Scientist: Our target is the UPF0235 protein RMCC_5128 from Mycobacteriaceae: MSFLCRRCVAGVAELLRTAALDSAAVITVNVKPGSKKGPLVQTDADGALTIYVQERAVDGKANEAVIKLLAAHLGVPKTRLQLVSGAGARVKRFRVTP

The starting design is an 82-residue minibinder: NIKKFIKKLALAFKLFKKMIYSGAHKKHKKKEKKFFYKTFLKEFKKNIKLMSNSLSKKKRKLLKKAYKSFTKEFKKIEKIVQ

Co-folded model of the target and the binder:
Amino acid sequence: MSFLCRRCVAGVAELLRTAALDSAAVITVNVKPGSKKGPLVQTDADGALTIYVQERAVDGKANEAVIKLLAAHLGVPKTRLQLVSGAGARVKRFRVTP
Amino acid sequence: NIKKFIKKLALAFKLFKKMIYSGAHKKHKKKEKKFFYKTFLKEFKKNIKLMSNSLSKKKRKLLKKAYKSFTKEFKKIEKIVQ
């Protein structure tokens, strides 16, 4: 039965991901820089995202590490993520562009 | 837009149900249906959480109510795919 093949499963999963990404245009992230827990992405039951990175905020590389982890978590290229608020803050908001 | 998202979830769930209930009941199909069930449920929950991230508290309650309905159906399907 071709409907249960791996390609069919992937197709239905992609339908769900596309629906969520199209509808959830702005993603809010709580960042924990300088953390030995990192690299780590955690999502709670309400959808709140926390991203742990080992890079410290003062090194200037924490934002790049956050973008890399968020892109992987969402399954999108980094070029689809645009920081829209919180550049120097722990709470950051990203737009997912088409 | 939460209404558009819920409609798309319902469509995906309808397709998922069609795939689960199709075909003959052979042992290898049960293993494939169990894999599909687990994968779909994982992706369904992940995308609910992603949408919840972008919503106000009021709209999160609406999404949670809709999710409860899907959860009841997931439990029924779980019994079939065991």

How does it sit?

Colleague: All structures and outcomes here are computed predictions, not measurements. The binder's first two helices lay Phe5, Ala12, Met19, Phe36, Phe40 and Phe44 along a hydrophobic helical face of the target that includes Val9, Val12, Leu16 and Ala20. The end of binder helix 2 reaches further, to target Thr28 and Gly47.

Scientist: Binder Asn47 rests against target Leu16 and Ala20. Should N47F go into affinity maturation?

Colleague: No, it is predicted to undermine binding. The variant has no reliable placement on the target, so there are no contacts to explain why.

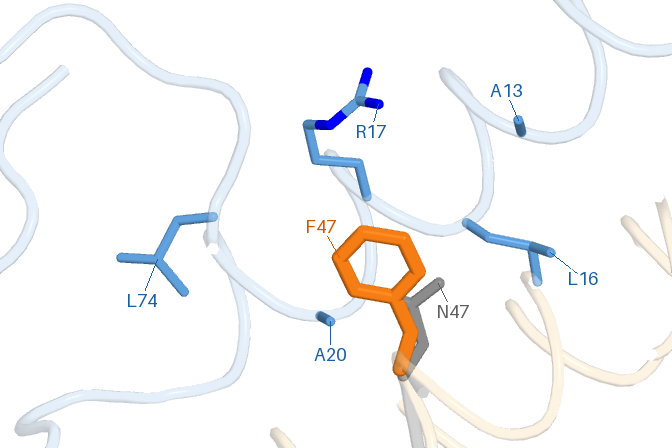
N47F, with the old side chain gray, the new one orange, and target residues including Leu16, Arg17 and Ala20 blue. Throughout, dashed lines are the polar contacts of just the one model drawn; the discussion ignores those that don't recur across predictions.

Scientist: Binder Ala12 touches target Leu15 and Leu16, while binder Met51 meets target Ser23 and Ala24. What is expected of A12I/M51A?

Colleague: Binding is predicted to improve, making this the running best. Ile12 keeps both leucines, and Ala51 meets target Ala20. Isoleucine may fill the space beside the leucines better, but either mutation could be responsible.

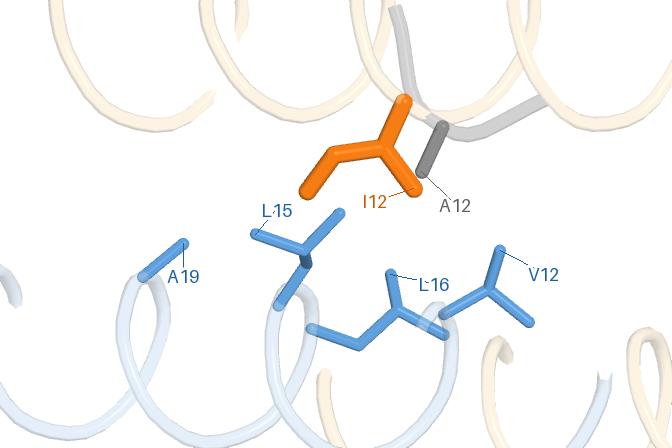
A12I beside target Val12, Leu15, Leu16 and Ala19.

Scientist: Binder Asn1 only grazes target Ser23. Is N1S likely to make the binder stickier?

Colleague: No, predicted binding is about unchanged, so Asn1 stays. Serine grazes the same residue, suggesting that this terminus contributes little.

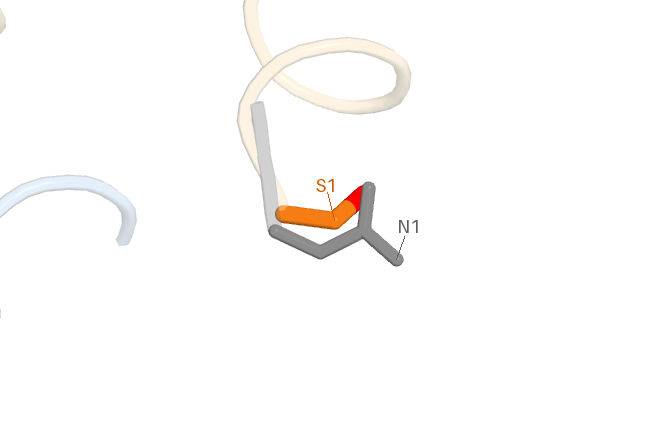
N1S, with no target residue near enough to draw.

Scientist: Lys49, in binder helix 2, lies against target Thr43. Would swapping to K49L improve our hit?

Colleague: Yes, a predicted improvement, and it carries forward. Leu49 touches target Thr43, Ala45 and Gly47. A branched hydrocarbon probably fits these small residues better than a flexible, charged lysine.

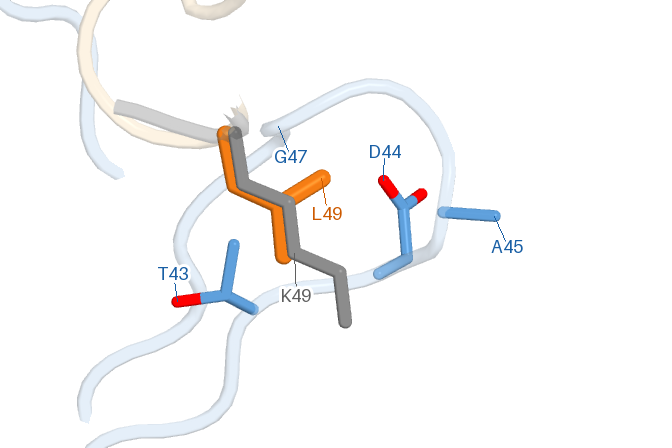
K49L beside target Thr43, Ala45 and Gly47.

Scientist: Binder Leu50 sits among target Ala20, Leu21 and Leu74. Should L50I go into maturation?

Colleague: Yes, it boosts modelled binding and joins the running best. Ile50 keeps target Ala20 and Leu74 but leaves Leu21, while binder Ala51 regains a contact with target Ala20 that had lapsed. The gain may come from shape, since the two side chains are equal in size.

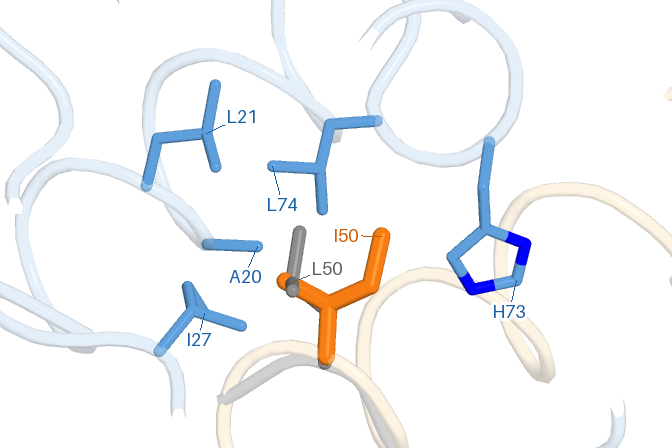
L50I among target Ala20, Leu21 and Leu74.

Scientist: Binder Asn47 still touches target Leu16 and Ala20. How does N47Q compare with the running best?

Colleague: Binding is expected to be impaired. Gln47 keeps both contacts and adds target Arg17, but binder Ile50 loses target Ala20. Glutamine may disturb the neighboring packing without enough compensation.

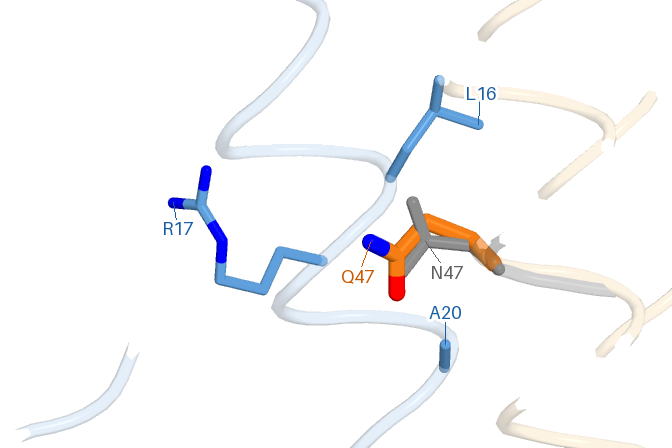
N47Q beside target Leu16, Arg17 and Ala20.

Scientist: Binder Phe44 leans on target Leu16, and Arg60, in binder helix 3, forms a salt bridge with target Asp46. Is F44P/R60K likely to be stickier?

Colleague: No, it is predicted to be far less sticky, with no dependable bound arrangement. Proline lacks the backbone hydrogen a helix needs and may distort helix 2, although its effect isn't separated from that of R60K.

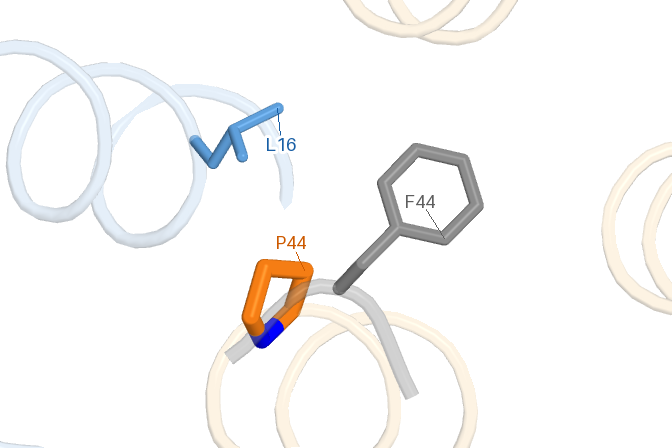
F44P beside target Leu16.

Scientist: Binder Asn53 touches target Ile27 and hydrogen-bonds to the target backbone at Thr28 and Gly47. Would switching to N53R improve our hit?

Colleague: No, a large predicted setback, and the binder's placement becomes uncertain. Asparagine's short amide can both donate and accept hydrogen bonds, and the long arginine probably cannot reproduce that geometry.

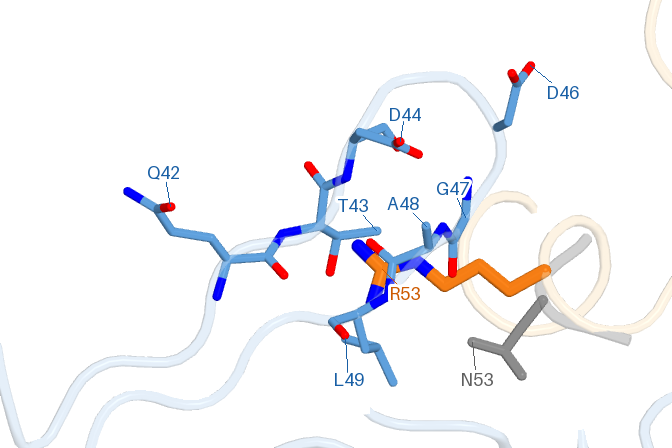
N53R overlaid on the earlier design's pose, near target Thr43, Asp46 and Gly47.

Scientist: The binder's loop residue Ala24 has no lasting target contact, and its Asn47 meets target Leu16 and Ala20. Should A24I/N47Y go into maturation?

Colleague: Optional; predicted binding seems unaffected, and the running best stands. Ile24 remains unengaged. Tyr47 adds target Arg17 and a hydrogen bond to the backbone of target Leu74, but binder Ile50 loses target Ala20 and binder Arg60 loses its salt bridge. Gains and losses may cancel. Bulk alone seems not to explain the results at position 47.

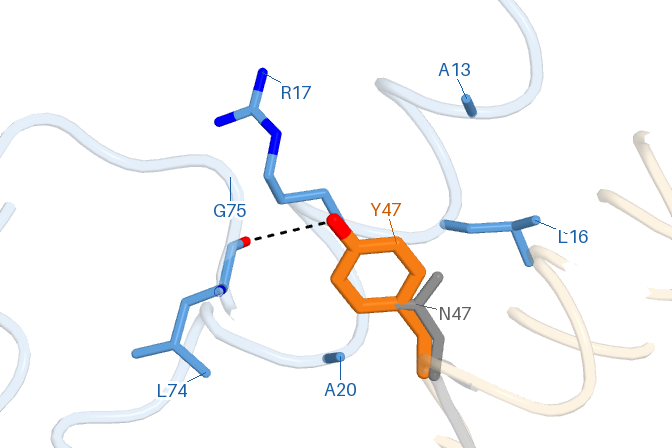
N47Y among target Leu16, Arg17, Ala20 and Leu74.

Scientist: Binder Lys8 touches target Ala19 and forms a salt bridge with target Asp22. What is the expected outcome of K8R?

Colleague: Comparable predicted binding, so Lys8 stays. Arginine makes the same contacts, suggesting that either positive side chain serves.

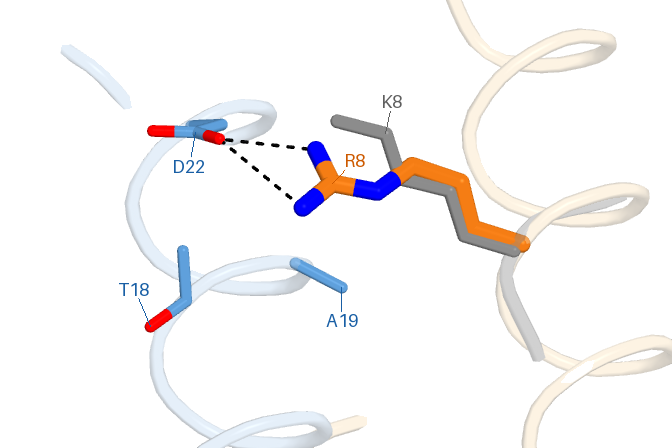
K8R beside target Thr18, Ala19 and Asp22.

Scientist: Binder Ala51 contacts target Ala20, while binder Ser52 brushes target Asp46 and Gly47. Is A51F/S52T likely to be stickier?

Colleague: No, it is computed to be less sticky. Phe51 lies on target Ser23 and Ala24 instead, Thr52 stays peripheral, and binder Lys8 and Arg60 lose their salt bridges. The ring may nudge the binder out of place, but threonine could also contribute.

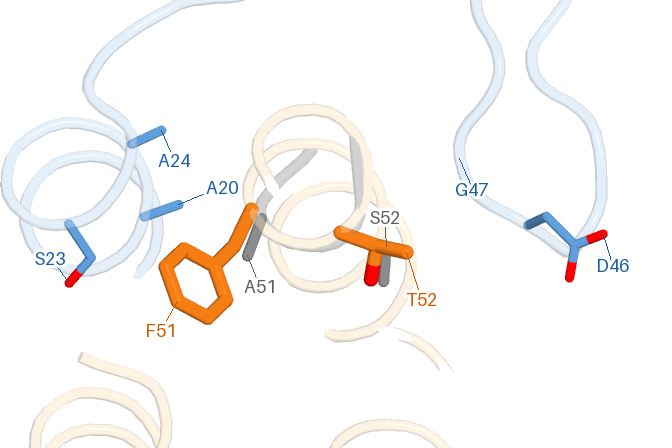
A51F/S52T near target Ala20, Ser23, Ala24, Asp46 and Gly47.

Scientist: Binder Lys46 lies along target His73 and hydrogen-bonds to its backbone. Would K46I give us a better hit?

Colleague: No, the prediction is a major setback, with no trustworthy docking. Isoleucine's side chain cannot make that hydrogen bond, which may help anchor this edge of the interface.

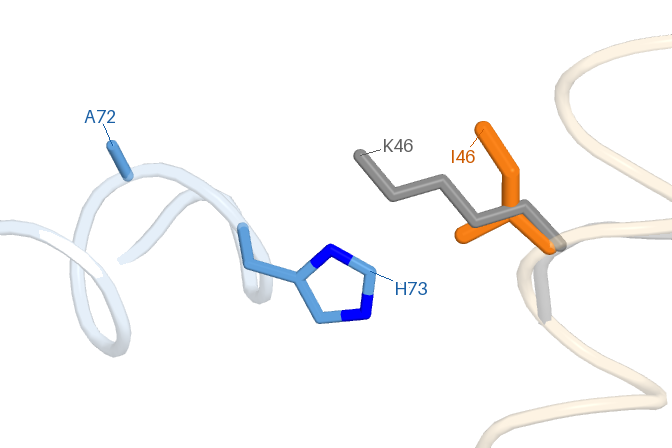
K46I overlaid on the earlier design's pose, beside target Ala72 and His73.

Scientist: Binder Phe44 contacts target Leu16. Does F44V belong in the maturation round?

Colleague: No, it is expected to weaken binding. Val44 still reaches that leucine, but contacts rearrange elsewhere: binder Met19 loses target Val12, and binder Lys8 loses its salt bridge. The larger ring may help seat both helices.

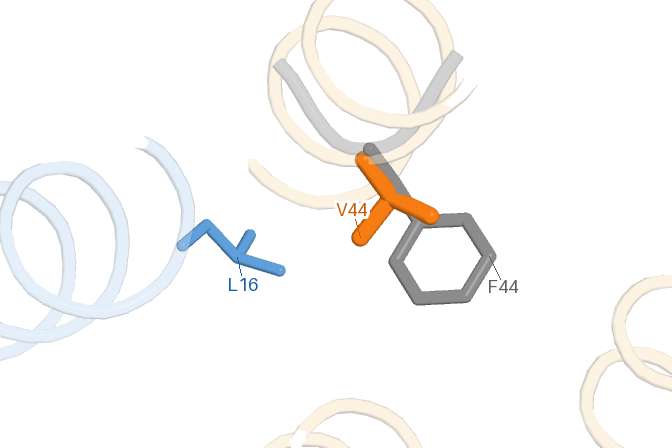
F44V beside target Leu16.

Scientist: Binder Phe5 covers target Ala19, Ala20 and Ser23, and binder Ala51 shares that Ala20. How should F5D/A51E fare against the running best?

Colleague: Predicted binding is severely impaired, and no convincing complex emerges. Burying carboxylates against alanines is probably costly, though the blame can't be divided between the mutations.

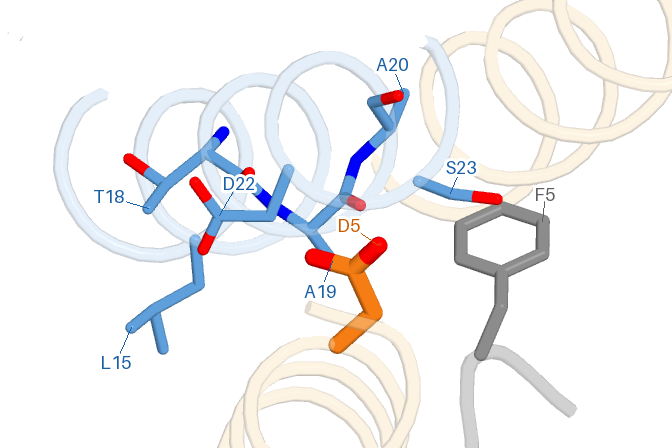
F5D overlaid on the earlier design's pose, near target Ala19, Ala20, Asp22 and Ser23.

Scientist: With binder Asn47 against target Leu16 and Ala20, is N47E likely to make the binder stickier?

Colleague: No, far less sticky in the prediction. Glu47 touches target Leu16 and Arg17 and forms a salt bridge with target Arg80, but the binder shifts. Its Lys46 leaves target His73, and its Leu49 leaves target Thr43. The new charge pair may pull it away from a better fit.

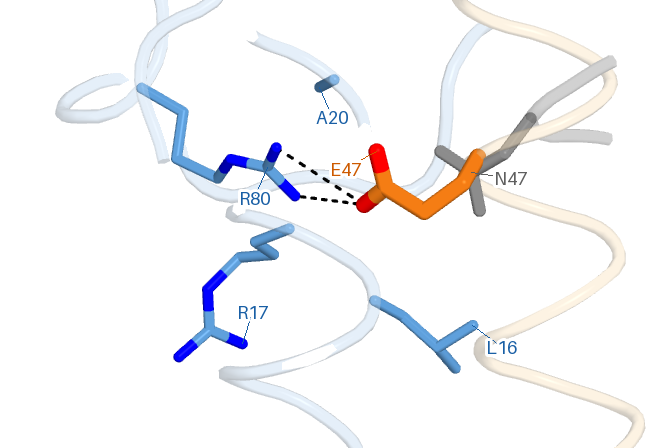
N47E among target Leu16, Arg17, Ala20 and Arg80.

Scientist: Binder Met19 nestles against target Leu4, Cys8 and Val12. Would swapping to M19L improve our hit?

Colleague: No, it is predicted to be a lateral change, so Met19 stays. Leu19 only skims target Leu4 and Val12, suggesting that close packing here is dispensable.

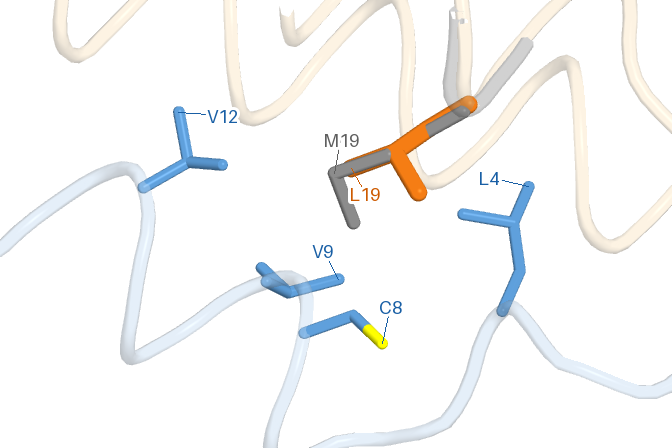
M19L near target Leu4, Cys8 and Val12.

Scientist: Binder Leu15 lightly touches target Val12 and Leu15, and binder Arg60 pairs with target Asp46. Should L15N/R60Y go into maturation?

Colleague: No, it sharply undermines predicted binding. Asn15 makes no stable contact. Tyr60 hydrogen-bonds to target Asp46, but that aspartate loses its salt bridges to binder positions 60 and 64. Lost charge pairing, lost hydrophobic surface or both could be responsible.

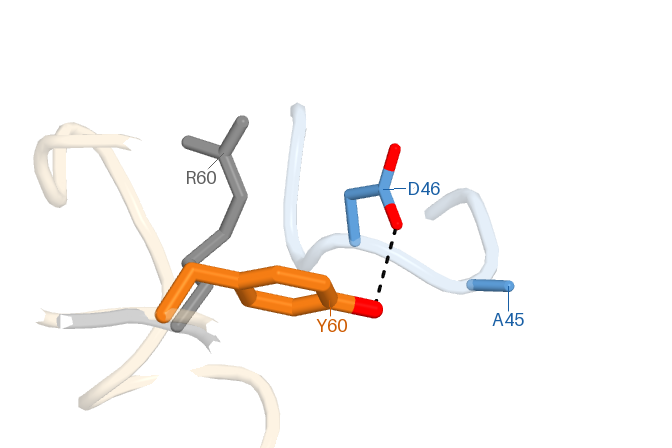
R60Y beside target Ala45 and Asp46.

Scientist: Binder Phe36 rests on target Leu4 and Val9. What is expected of F36P/R60Y, which also replaces the arginine paired with target Asp46?

Colleague: Greatly impaired binding is predicted. Pro36 keeps only target Val9, Tyr60 again hydrogen-bonds to target Asp46, and packing around position 36 rearranges. Proline may bend the helix, but both variants containing R60Y fare badly, so it may not be acting alone.

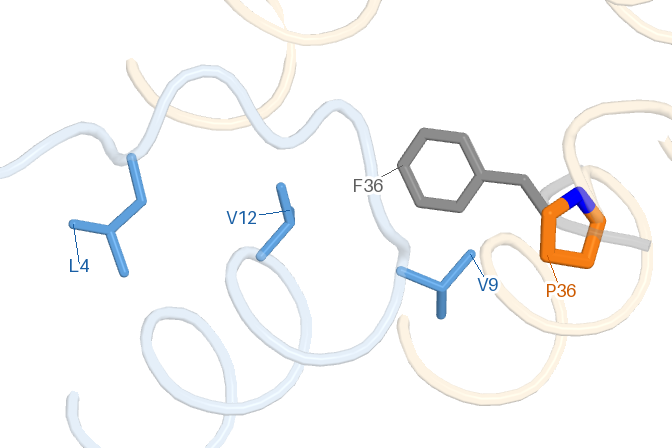
F36P near target Leu4, Val9 and Val12.

Scientist: Binder Phe5 lies over target Ala19, Ala20 and Ser23, while binder Lys59 has no persistent target contact. Is F5Y/K59E likely to be stickier?

Colleague: Yes, it is predicted to be stickier and becomes the running best. Tyr5 keeps the same partners and Glu59 remains unengaged, so the contacts don't explain the gain or show which mutation supplies it.

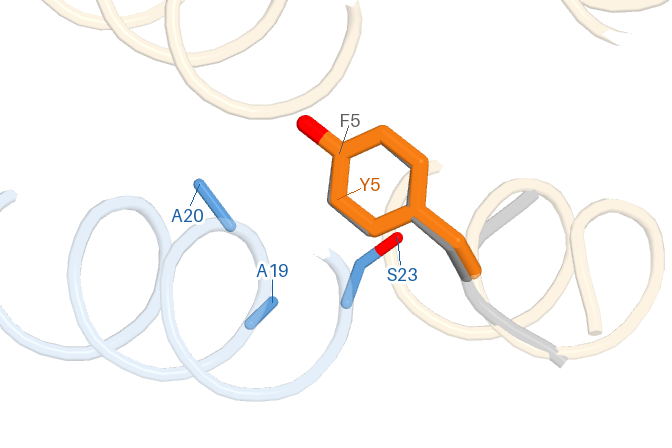
F5Y beside target Ala19, Ala20 and Ser23.

Scientist: Which design is best overall?

Colleague: The one carrying F5Y/A12I/K49L/L50I/M51A/K59E. It has a confidently modelled interface and is predicted to bind far better than the start: NIKKYIKKLALIFKLFKKMIYSGAHKKHKKKEKKFFYKTFLKEFKKNILIASNSLSKKERKLLKKAYKSFTKEFKKIEKIVQ

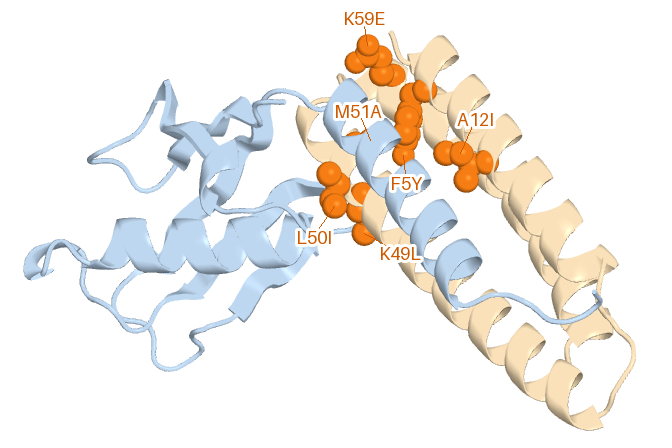
The final complex, with the target pale blue, the binder pale orange and side chains that differ from the start as orange spheres.

Scientist: So what does this target want from a binder?

Colleague: The predictions favor hydrophobic cover for its helical face: aromatics at binder positions 5, 36, 40 and 44, with isoleucine at 12. Further along helix 2, they favor leucine at 49, isoleucine at 50 and a small alanine at 51. Several of these preferences rest on paired mutations, and position 40 on contacts alone.

Around that core, they favor polar anchors: binder Lys46 and Asn53 bonding to the target backbone, lysine or arginine at binder position 8 facing target Asp22, and binder Arg60 and Lys64 facing target Asp46. Binder positions 1 and 19 tolerate conservative changes, while nothing tried beats asparagine at 47.

They argue against prolines in helix 2, acidic side chains facing target Ala20, shrinking binder Phe44, and giving up the backbone hydrogen bonds.